# Tuning an antibody Fv against CTC_02403

The target is the UPF0178 protein CTC_02403 from Clostridium tetani, or possibly one domain of it. The site considered here spans part of a helix, a strand and neighbouring loops.

Target sequence: MRILVDADACPGKHMIEKAASENNVEVIMYCDINHRLESSYSEIKYVESGFQSVDMVIVNEVKKGDIVISQDYGLAALVLGKGAYAINPKGYIYDNDNIDRLLFERHMSGKIRRSGGKTFNPRKRMEEDDKRLYENLIFLIGKAKK

Starting Fv: VH: QVQLQESGPGLVKPSETLSLTCTVSGFSISSSNLHWVRQAPGKGLEWLGVIISSVETIYNTPFTSRLTISVDTSKNQFSLKLSSVTAADTAVYYCARIIMGAFDHWGQGTLVTVSS VL: EIVLTQSPDFQSVTPKEKVTITCRASQSIENFLHWYQQKPDQSPKLLIKHASTLESGIPSRFSGSGSGTDFTLTINSLEAEDAATYYCQQSKSHPTTFGQGTKLEIK

This is the structural model for those sequences.
Amino acid sequence: MRILVDADACPGKHMIEKAASENNVEVIMYCDINHRLESSYSEIKYVESGFQSVDMVIVNEVKKGDIVISQDYGLAALVLGKGAYAINPKGYIYDNDNIDRLLFERHMSGKIRRSGGKTFNPRKRMEEDDKRLYENLIFLIGKAKK
Amino acid sequence: QVQLQESGPGLVKPSETLSLTCTVSGFSISSSNLHWVRQAPGKGLEWLGVIISSVETIYNTPFTSRLTISVDTSKNQFSLKLSSVTAADTAVYYCARIIMGAFDHWGQGTLVTVSS
Amino acid sequence: EIVLTQSPDFQSVTPKEKVTITCRASQSIENFLHWYQQKPDQSPKLLIKHASTLESGIPSRFSGSGSGTDFTLTINSLEAEDAATYYCQQSKSHPTTFGQGTKLEIK
């Protein structure tokens, strides 16, 4: 099994590589060809976005039991359908039961913030997110290896 | 089976360009990170650079002005060119693949001697 | 650039004894440390990855330990075929770097 990362908008890459290296798991980071990544651990795959999106390349290459890291609910839904696991860069695990609720909650939170409601949270720090991503990735790696 | 094999001239004159080719089999060169490493006689290992996904090159700082790494995906080969060589460039040159940060496969190496 | 310093540079050892080689990094590299064996006129051979994971096909007498800045390669019962030079390599950051090597000889 492998970890496939939609790397263009993925904070916490260090946490991903830490979890993967501790468990001897390969990481493939998919990136638009107009961006540059450096990693001594991860394999980097550049994608020419004018022809094919990073999301579609990941869907075509993902295998059952792989773990996909992405913020995109559409990508998450597709890879779950292929028997892969999905988690976002903030460490929230996607599954078939929660994906519709997550889309609804994101939509409603946007509306409430514009109206000045109490659901907005202006946090800018990601320390809690890094910890959650690391811990939940370790959990998924353990589950995928069974 | 994964294999890498270096080829090229074993003797290069000072100030000329050292040119080597690595022929790869058993994996896709276009989706791989491919490295050159050298070892001067009786000395340690020195990383020269990498070509990432057949697109981007990264060179070790001392070599940035002299080193070119390129790929020919149709021949499953990648190449090293080191310009303006001196006796200090005499070494065994290895091509190698990294998986998860470690060099898991190496070519057999080829000795290049820089001499008049 | 991260400097790796190995100790000792050279060691002459008796078969069946335990051998310990150390590698010290100039800054923390977590577990991104790998060990290689190189015999004369041969390519390096990967032994240990990520400080302690034994590569497939490597005898179990080899083991690795450590994290952060201090790492150890151990050979628990030295065989004559283990006479070689051993290198550590870090992959925490570019440029990837190697230790200067430790040469083992058999008495």

All structures and binding effects here are predictions, with no measurements behind them. Numbering runs sequentially along each chain, not by an antibody scheme. Each candidate makes one substitution in the parent sequence, the best design so far, and only improvements are carried forward.

## 1. Heavy-chain E56T

E56 sits in CDR-H2, its contacts unknown because the starting Fv has no reliable placement on the target. Think of E56T as a neutral substitution for predicted binding. Removing the charge leaves the placement unresolved.

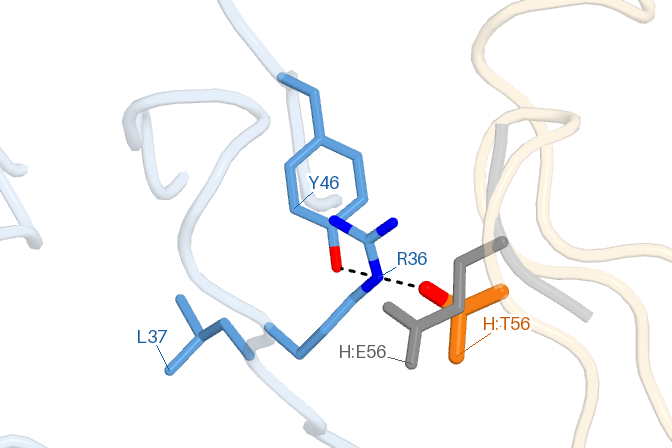
Heavy-chain E56T with target R36, L37 and Y46, showing the old side chain in gray, the new in orange and target residues in blue. Dashes in these pictures mark polar contacts in a single prediction; only those that persist from model to model count as bonds in the text.

## 2. Heavy-chain I99R

Arginine replaces I99 in CDR-H3, whose contacts are likewise unknown. The I99R variant looks like a far better binder than the parent sequence in the model, and is carried forward. The Fv now settles into place, with R99 forming a salt bridge to target E26. This charge pair probably anchors the complex.

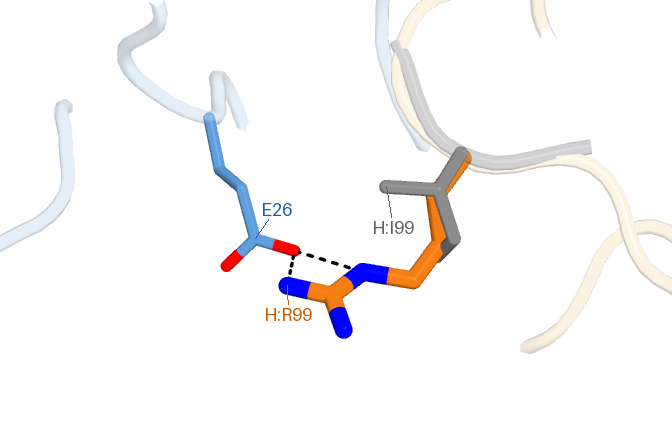
Heavy-chain I99R with target E26.

## 3. Heavy-chain M100Y

M100 in CDR-H3 rests against target N24, V25, E26 and Y41. M100Y is a large predicted loss for binding. No dependable arrangement remains, perhaps because a rigid ring cannot follow the surface as flexible methionine does.

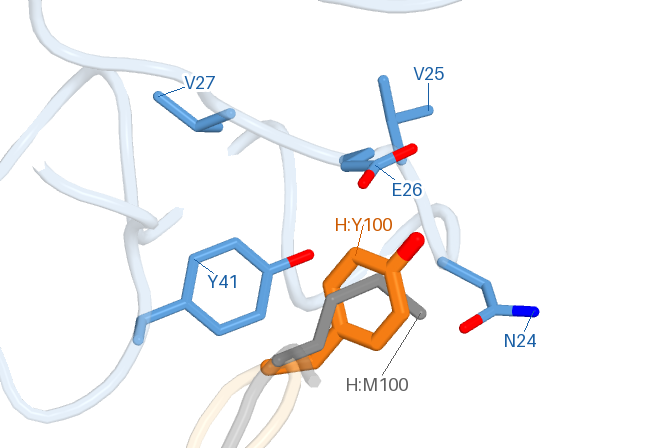
Heavy-chain M100Y with target N24, V25, E26 and Y41.

## 4. Heavy-chain S53L

S53 in CDR-H2 hydrogen-bonds to the backbone of target I44 and Y46 and lies against Y46. Think of S53L as a steep downgrade to predicted binding. The placement becomes uncertain, plausibly because leucine removes the hydroxyl and adds bulk beside the target strand.

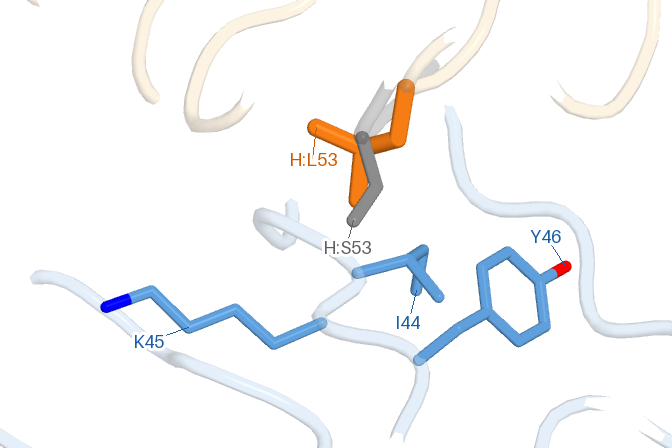
Heavy-chain S53L with target I44, K45 and Y46.

## 5. Heavy-chain N33F

N33 in CDR-H1 grazes target S42 and E43. The modelled N33F variant looks like a slightly worse binder than the parent sequence. The ring meets target E43 and I44, and the light chain gains hydrogen bonds to target S21 and S40. However, heavy-chain S53 loses its bond to target I44 and heavy-chain M100 leaves target V25, which may outweigh those gains.

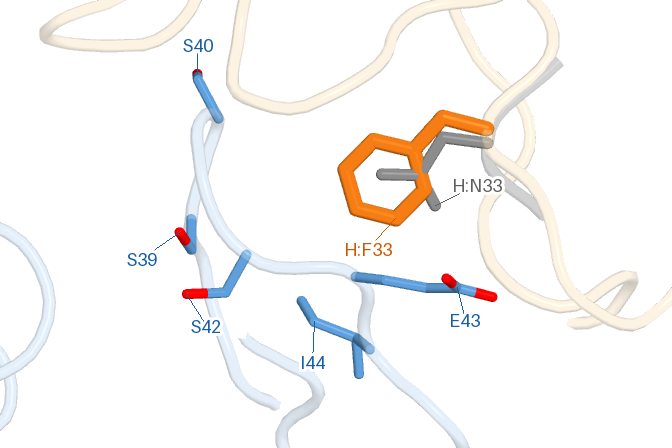
Heavy-chain N33F with target S42, E43 and I44.

## 6. Heavy-chain S32Q

S32 in CDR-H1 has no consistent partner on the target. S32Q is predicted to be binding-neutral. Glutamine brushes target E43. A new hydrogen bond from light-chain N31 to target S21 may offset heavy-chain contacts lost at target I44 and V25.

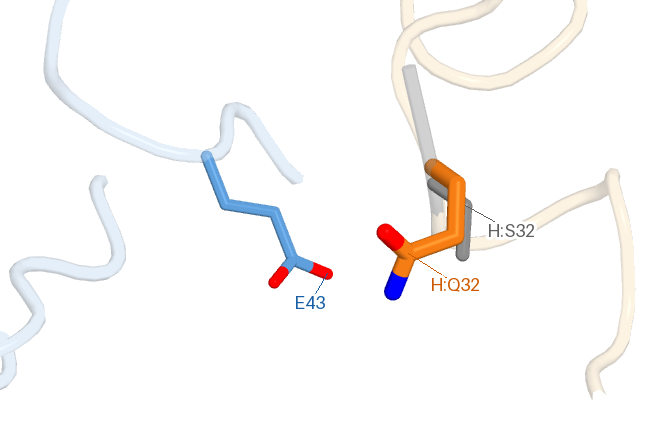
Heavy-chain S32Q with target E43.

## 7. Light-chain F32T

F32 in CDR-L1 leans on S21 in the target helix. Think of F32T as neutral for computed binding. Threonine makes no lasting contact, and heavy-chain S53 stops resting on target Y46, so the ring appears dispensable.

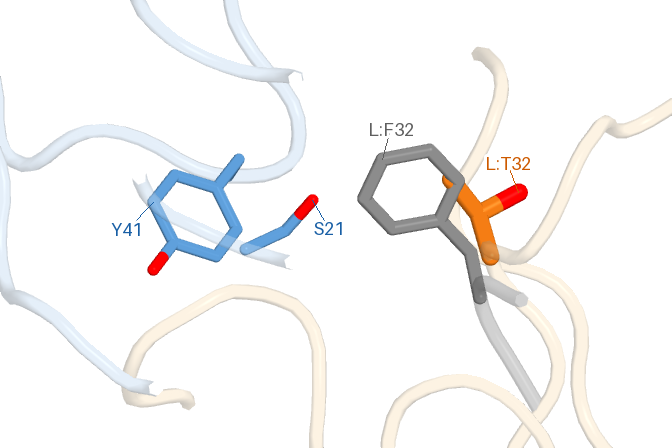
Light-chain F32T with target S21 and Y41.

## 8. Heavy-chain M100L

Leucine replaces the methionine lying across target N24, V25, E26 and Y41. The M100L variant looks like a far worse binder than the parent sequence in the prediction. The complex is no longer well defined. Since both residues are hydrophobic and similar in size, methionine's unbranched shape probably matters.

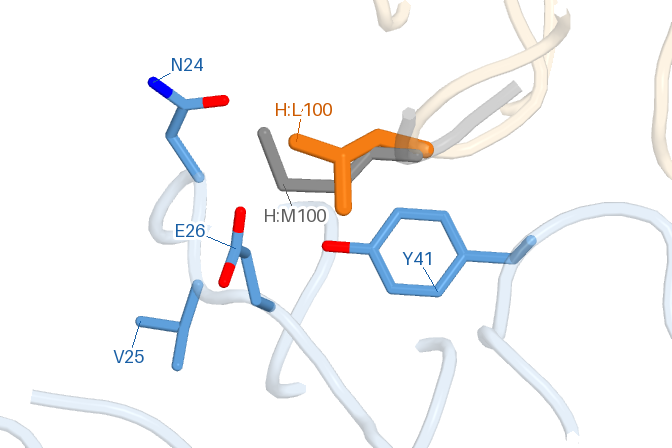
Heavy-chain M100L with target N24, V25, E26 and Y41.

## 9. Heavy-chain S53Y

Tyrosine replaces the serine bonded to the backbone of target I44 and Y46. S53Y is a large loss for modelled binding. The Fv has no clear position. Tyrosine carries its hydroxyl much farther out, and together with S53L this suggests room for only a small residue.

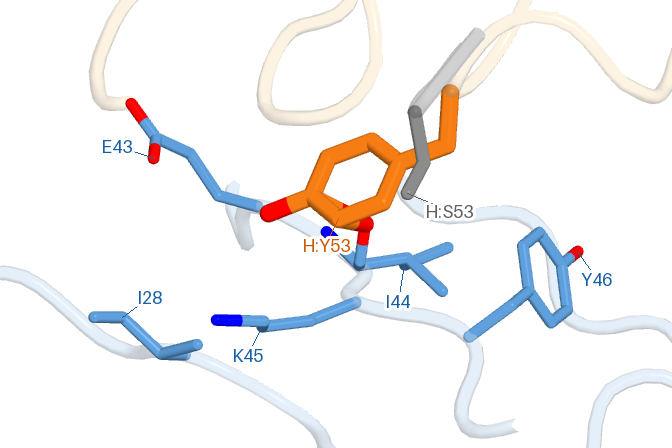
Heavy-chain S53Y with target I44, K45 and Y46.

## 10. Heavy-chain S31F

S31 in CDR-H1 sits against target K45. Think of S31F as leaving predicted binding about level. Phenylalanine keeps that contact. Elsewhere, packing gained at target S40, K45 and Y46 seems to balance contacts lost at target I44 and V25.

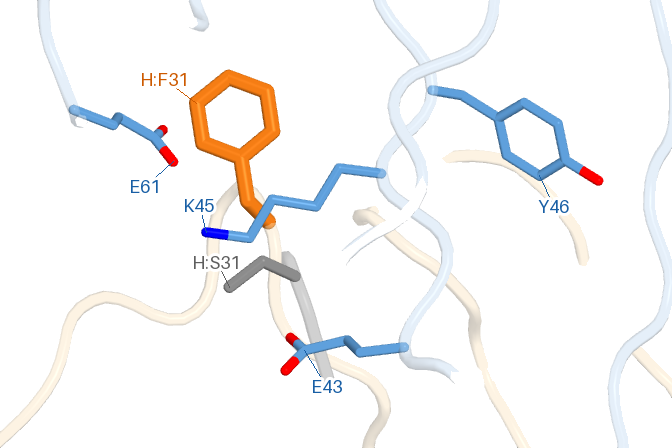
Heavy-chain S31F with target E43, K45 and Y46.

## 11. Light-chain H94F

H94 in CDR-L3 contacts target E38. In the model, the H94F variant looks like a worse binder than the parent sequence. Phenylalanine covers target E38, S39 and S40, while heavy-chain E56 comes close to the like-charged target E38 and heavy-chain S53 loses its packing with target Y46. Charge repulsion and a nonpolar ring over a polar loop could both contribute.

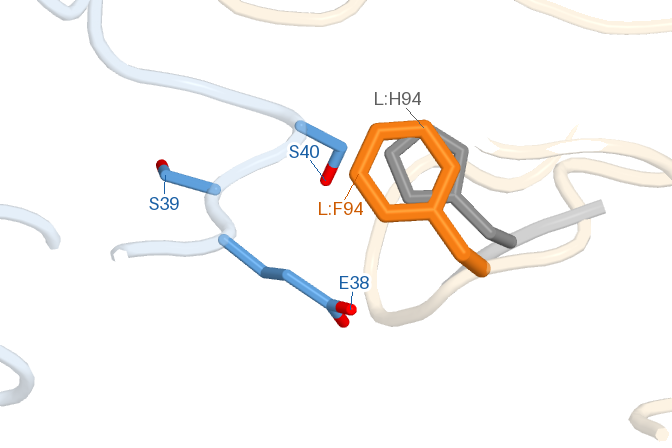
Light-chain H94F with target E38, S39 and S40.

## 12. Light-chain K49H

K49 is a framework residue that only just reaches target N24. K49H is a large computed loss for binding. The Fv can no longer be placed reliably, a result that so faint a contact does not explain.

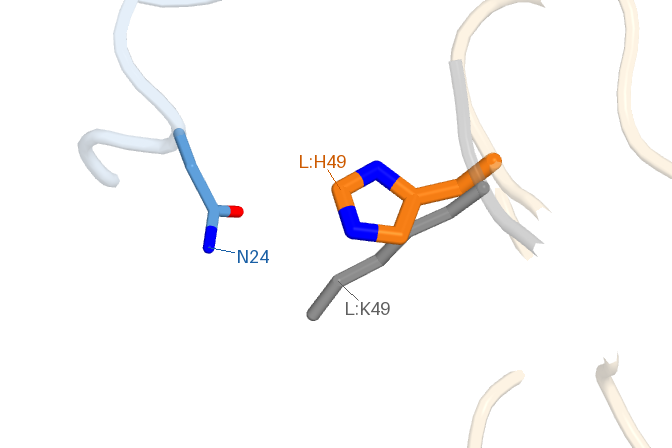
Light-chain K49H with target N24.

## 13. Heavy-chain R99N

R99 forms the salt bridge to target E26. Think of R99N as a severe downgrade to predicted binding. The placement is unresolved, as it is with isoleucine here. Polarity alone seems insufficient without arginine's charge and reach.

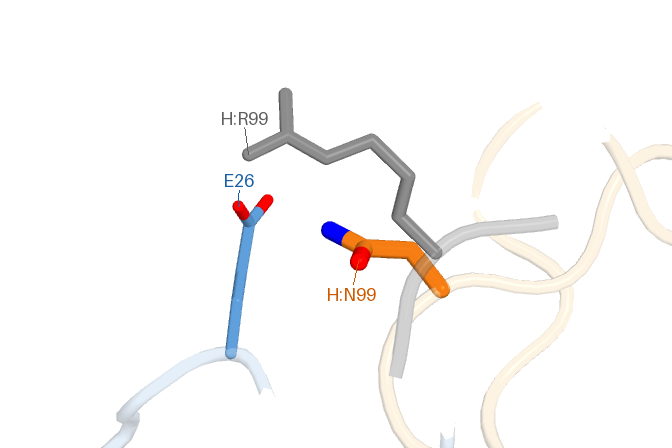
Heavy-chain R99N with target E26.

## 14. Heavy-chain G101S

G101 in CDR-H3 skims target S40 and Y41. The modelled G101S variant looks like a slightly worse binder than the parent sequence. Serine hydrogen-bonds to the backbone of target S40 and meets Y41, while heavy-chain E56 loses its bond to target Y46. Even a small side chain may disturb the fit here.

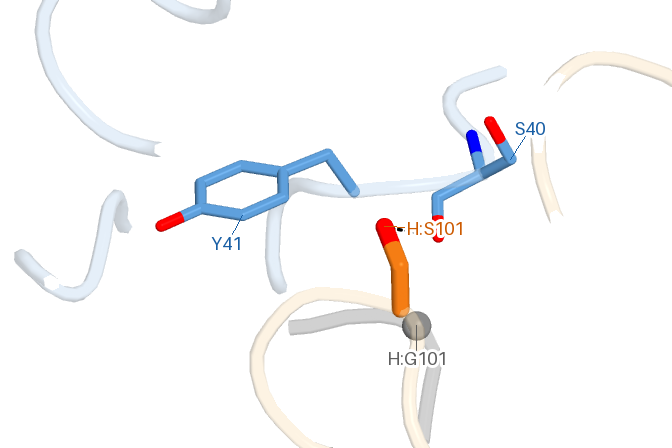
Heavy-chain G101S with target S40 and Y41.

## 15. Heavy-chain E56T

This substitution returns in a parent sequence carrying heavy-chain R99, where E56 hydrogen-bonds to target Y46. E56T is a predicted gain for binding, and is kept. Threonine only brushes target R36 and Y46, and heavy-chain I52 leaves target I44, so the benefit may come from removing negative charge near target E38. Candidate 1 probably lacks a settled interface in which that relief could matter.

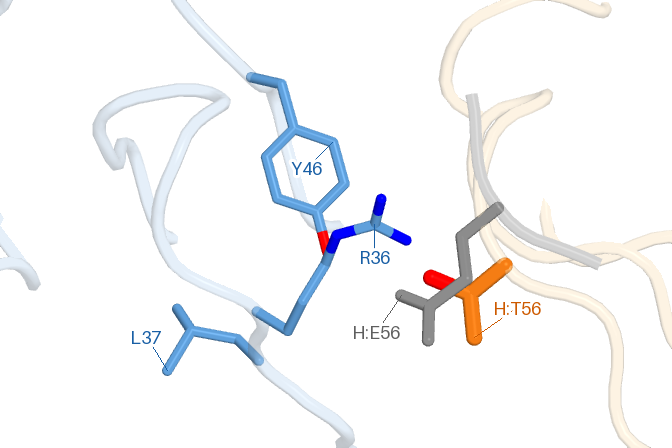
Heavy-chain E56T with target R36, L37 and Y46.

## 16. Heavy-chain I58R

I58 in CDR-H2 rests on target E38. Think of I58R as an upgrade to predicted binding, and it joins the parent sequence. Arginine preserves the packing and adds a salt bridge to that glutamate, which likely explains the improvement.

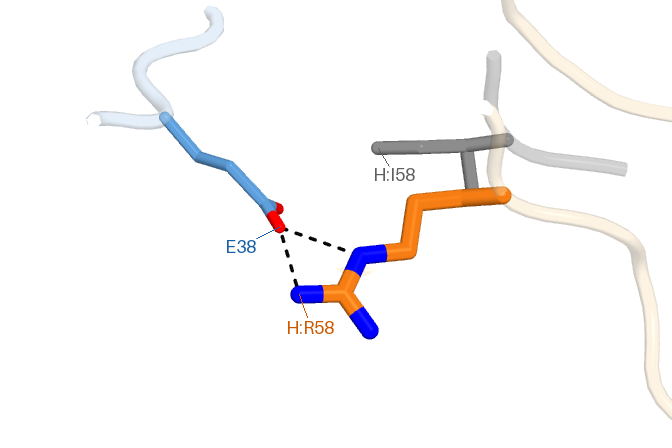
Heavy-chain I58R with target E38.

## 17. Heavy-chain G101W

G101 now shares a backbone-to-backbone hydrogen bond with target S40. The G101W variant looks like a far worse binder than the parent sequence in the model. No convincing complex forms, presumably because tryptophan keeps the two loops apart.

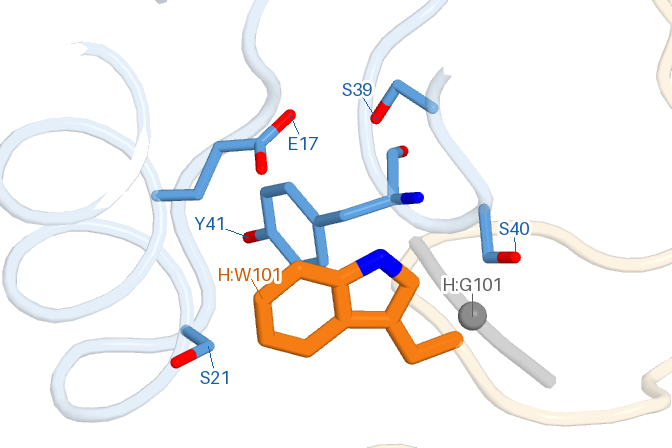
Heavy-chain G101W with target S39, S40 and Y41.

## 18. Light-chain T96L

T96 in CDR-L3 makes no persistent contact with the target. T96L is a gain for computed binding, and is retained. Leucine lightly touches target S40, which gains a hydrogen bond from light-chain H94 and loses one from the backbone of light-chain S91. The benefit may be indirect, arising from how CDR-L3 sits.

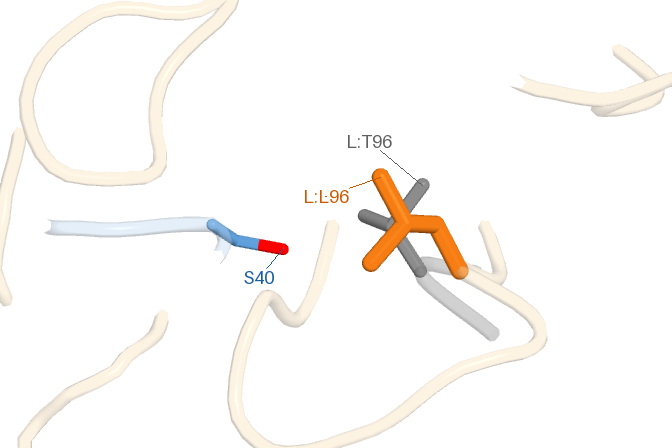
Light-chain T96L with target S40.

## 19. Heavy-chain M100D

M100 now lies against target E26 and Y41, its backbone hydrogen-bonded to that of Y41. Think of M100D as a major downgrade to predicted binding. The placement becomes unreliable. Short, acidic aspartate probably sacrifices packing and repels target E26.

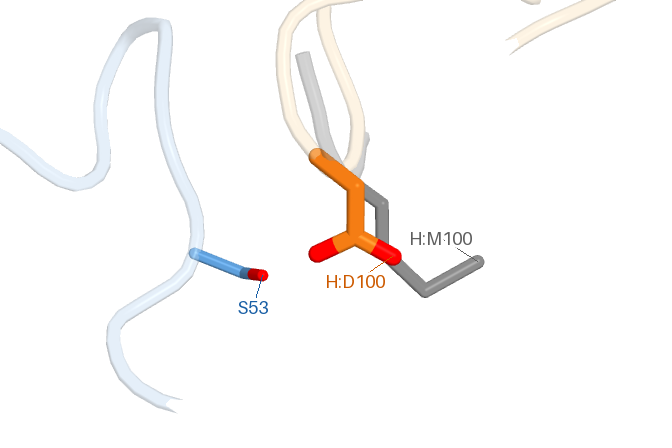
Heavy-chain M100D with the target's S53, the old binder overlaid on the new pose.

## What this target wants from a binder

The best design combines heavy-chain E56T, I58R and I99R with light-chain T96L. It is predicted to bind far better than the start, with moderate confidence in the interface.

Final Fv: VH: QVQLQESGPGLVKPSETLSLTCTVSGFSISSSNLHWVRQAPGKGLEWLGVIISSVTTRYNTPFTSRLTISVDTSKNQFSLKLSSVTAADTAVYYCARIRMGAFDHWGQGTLVTVSS VL: EIVLTQSPDFQSVTPKEKVTITCRASQSIENFLHWYQQKPDQSPKLLIKHASTLESGIPSRFSGSGSGTDFTLTINSLEAEDAATYYCQQSKSHPLTFGQGTKLEIK

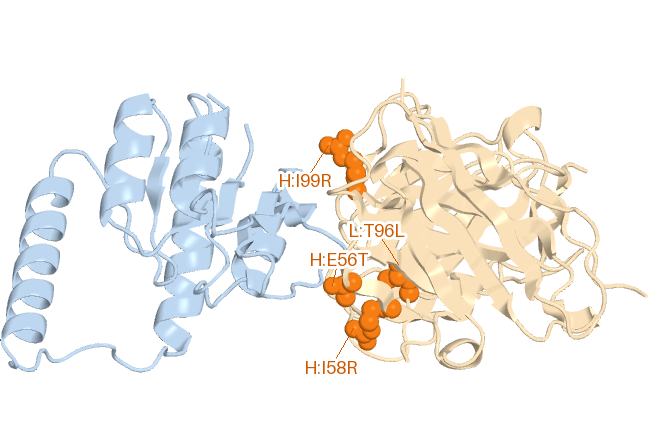
The final complex, with the target pale blue, the binder pale orange and side chains that differ from the start as orange spheres.

The predictions favor long, positive side chains opposite the target's loop glutamates: heavy-chain R99 for target E26 and heavy-chain R58 for target E38. Once the Fv is anchored, they also prefer threonine to glutamate at heavy-chain 56, and leucine to threonine at light-chain 96.

Where the Fv meets the target backbone, they favor slender or small residues. These are heavy-chain M100 against target Y41, heavy-chain G101 beside target S40, and heavy-chain S53 along the strand at target I44. Light-chain H94 supplies a polar partner for target S40, and light-chain K49 is preferred over histidine for unclear reasons. Heavy-chain 31 and 32 and light-chain 32 tolerate the substitutions tried.

The predictions argue against bulk at heavy-chain 53 or 101, against aromatic, branched or acidic replacements at heavy-chain 100, and against phenylalanine at light-chain 94 or, more mildly, heavy-chain 33.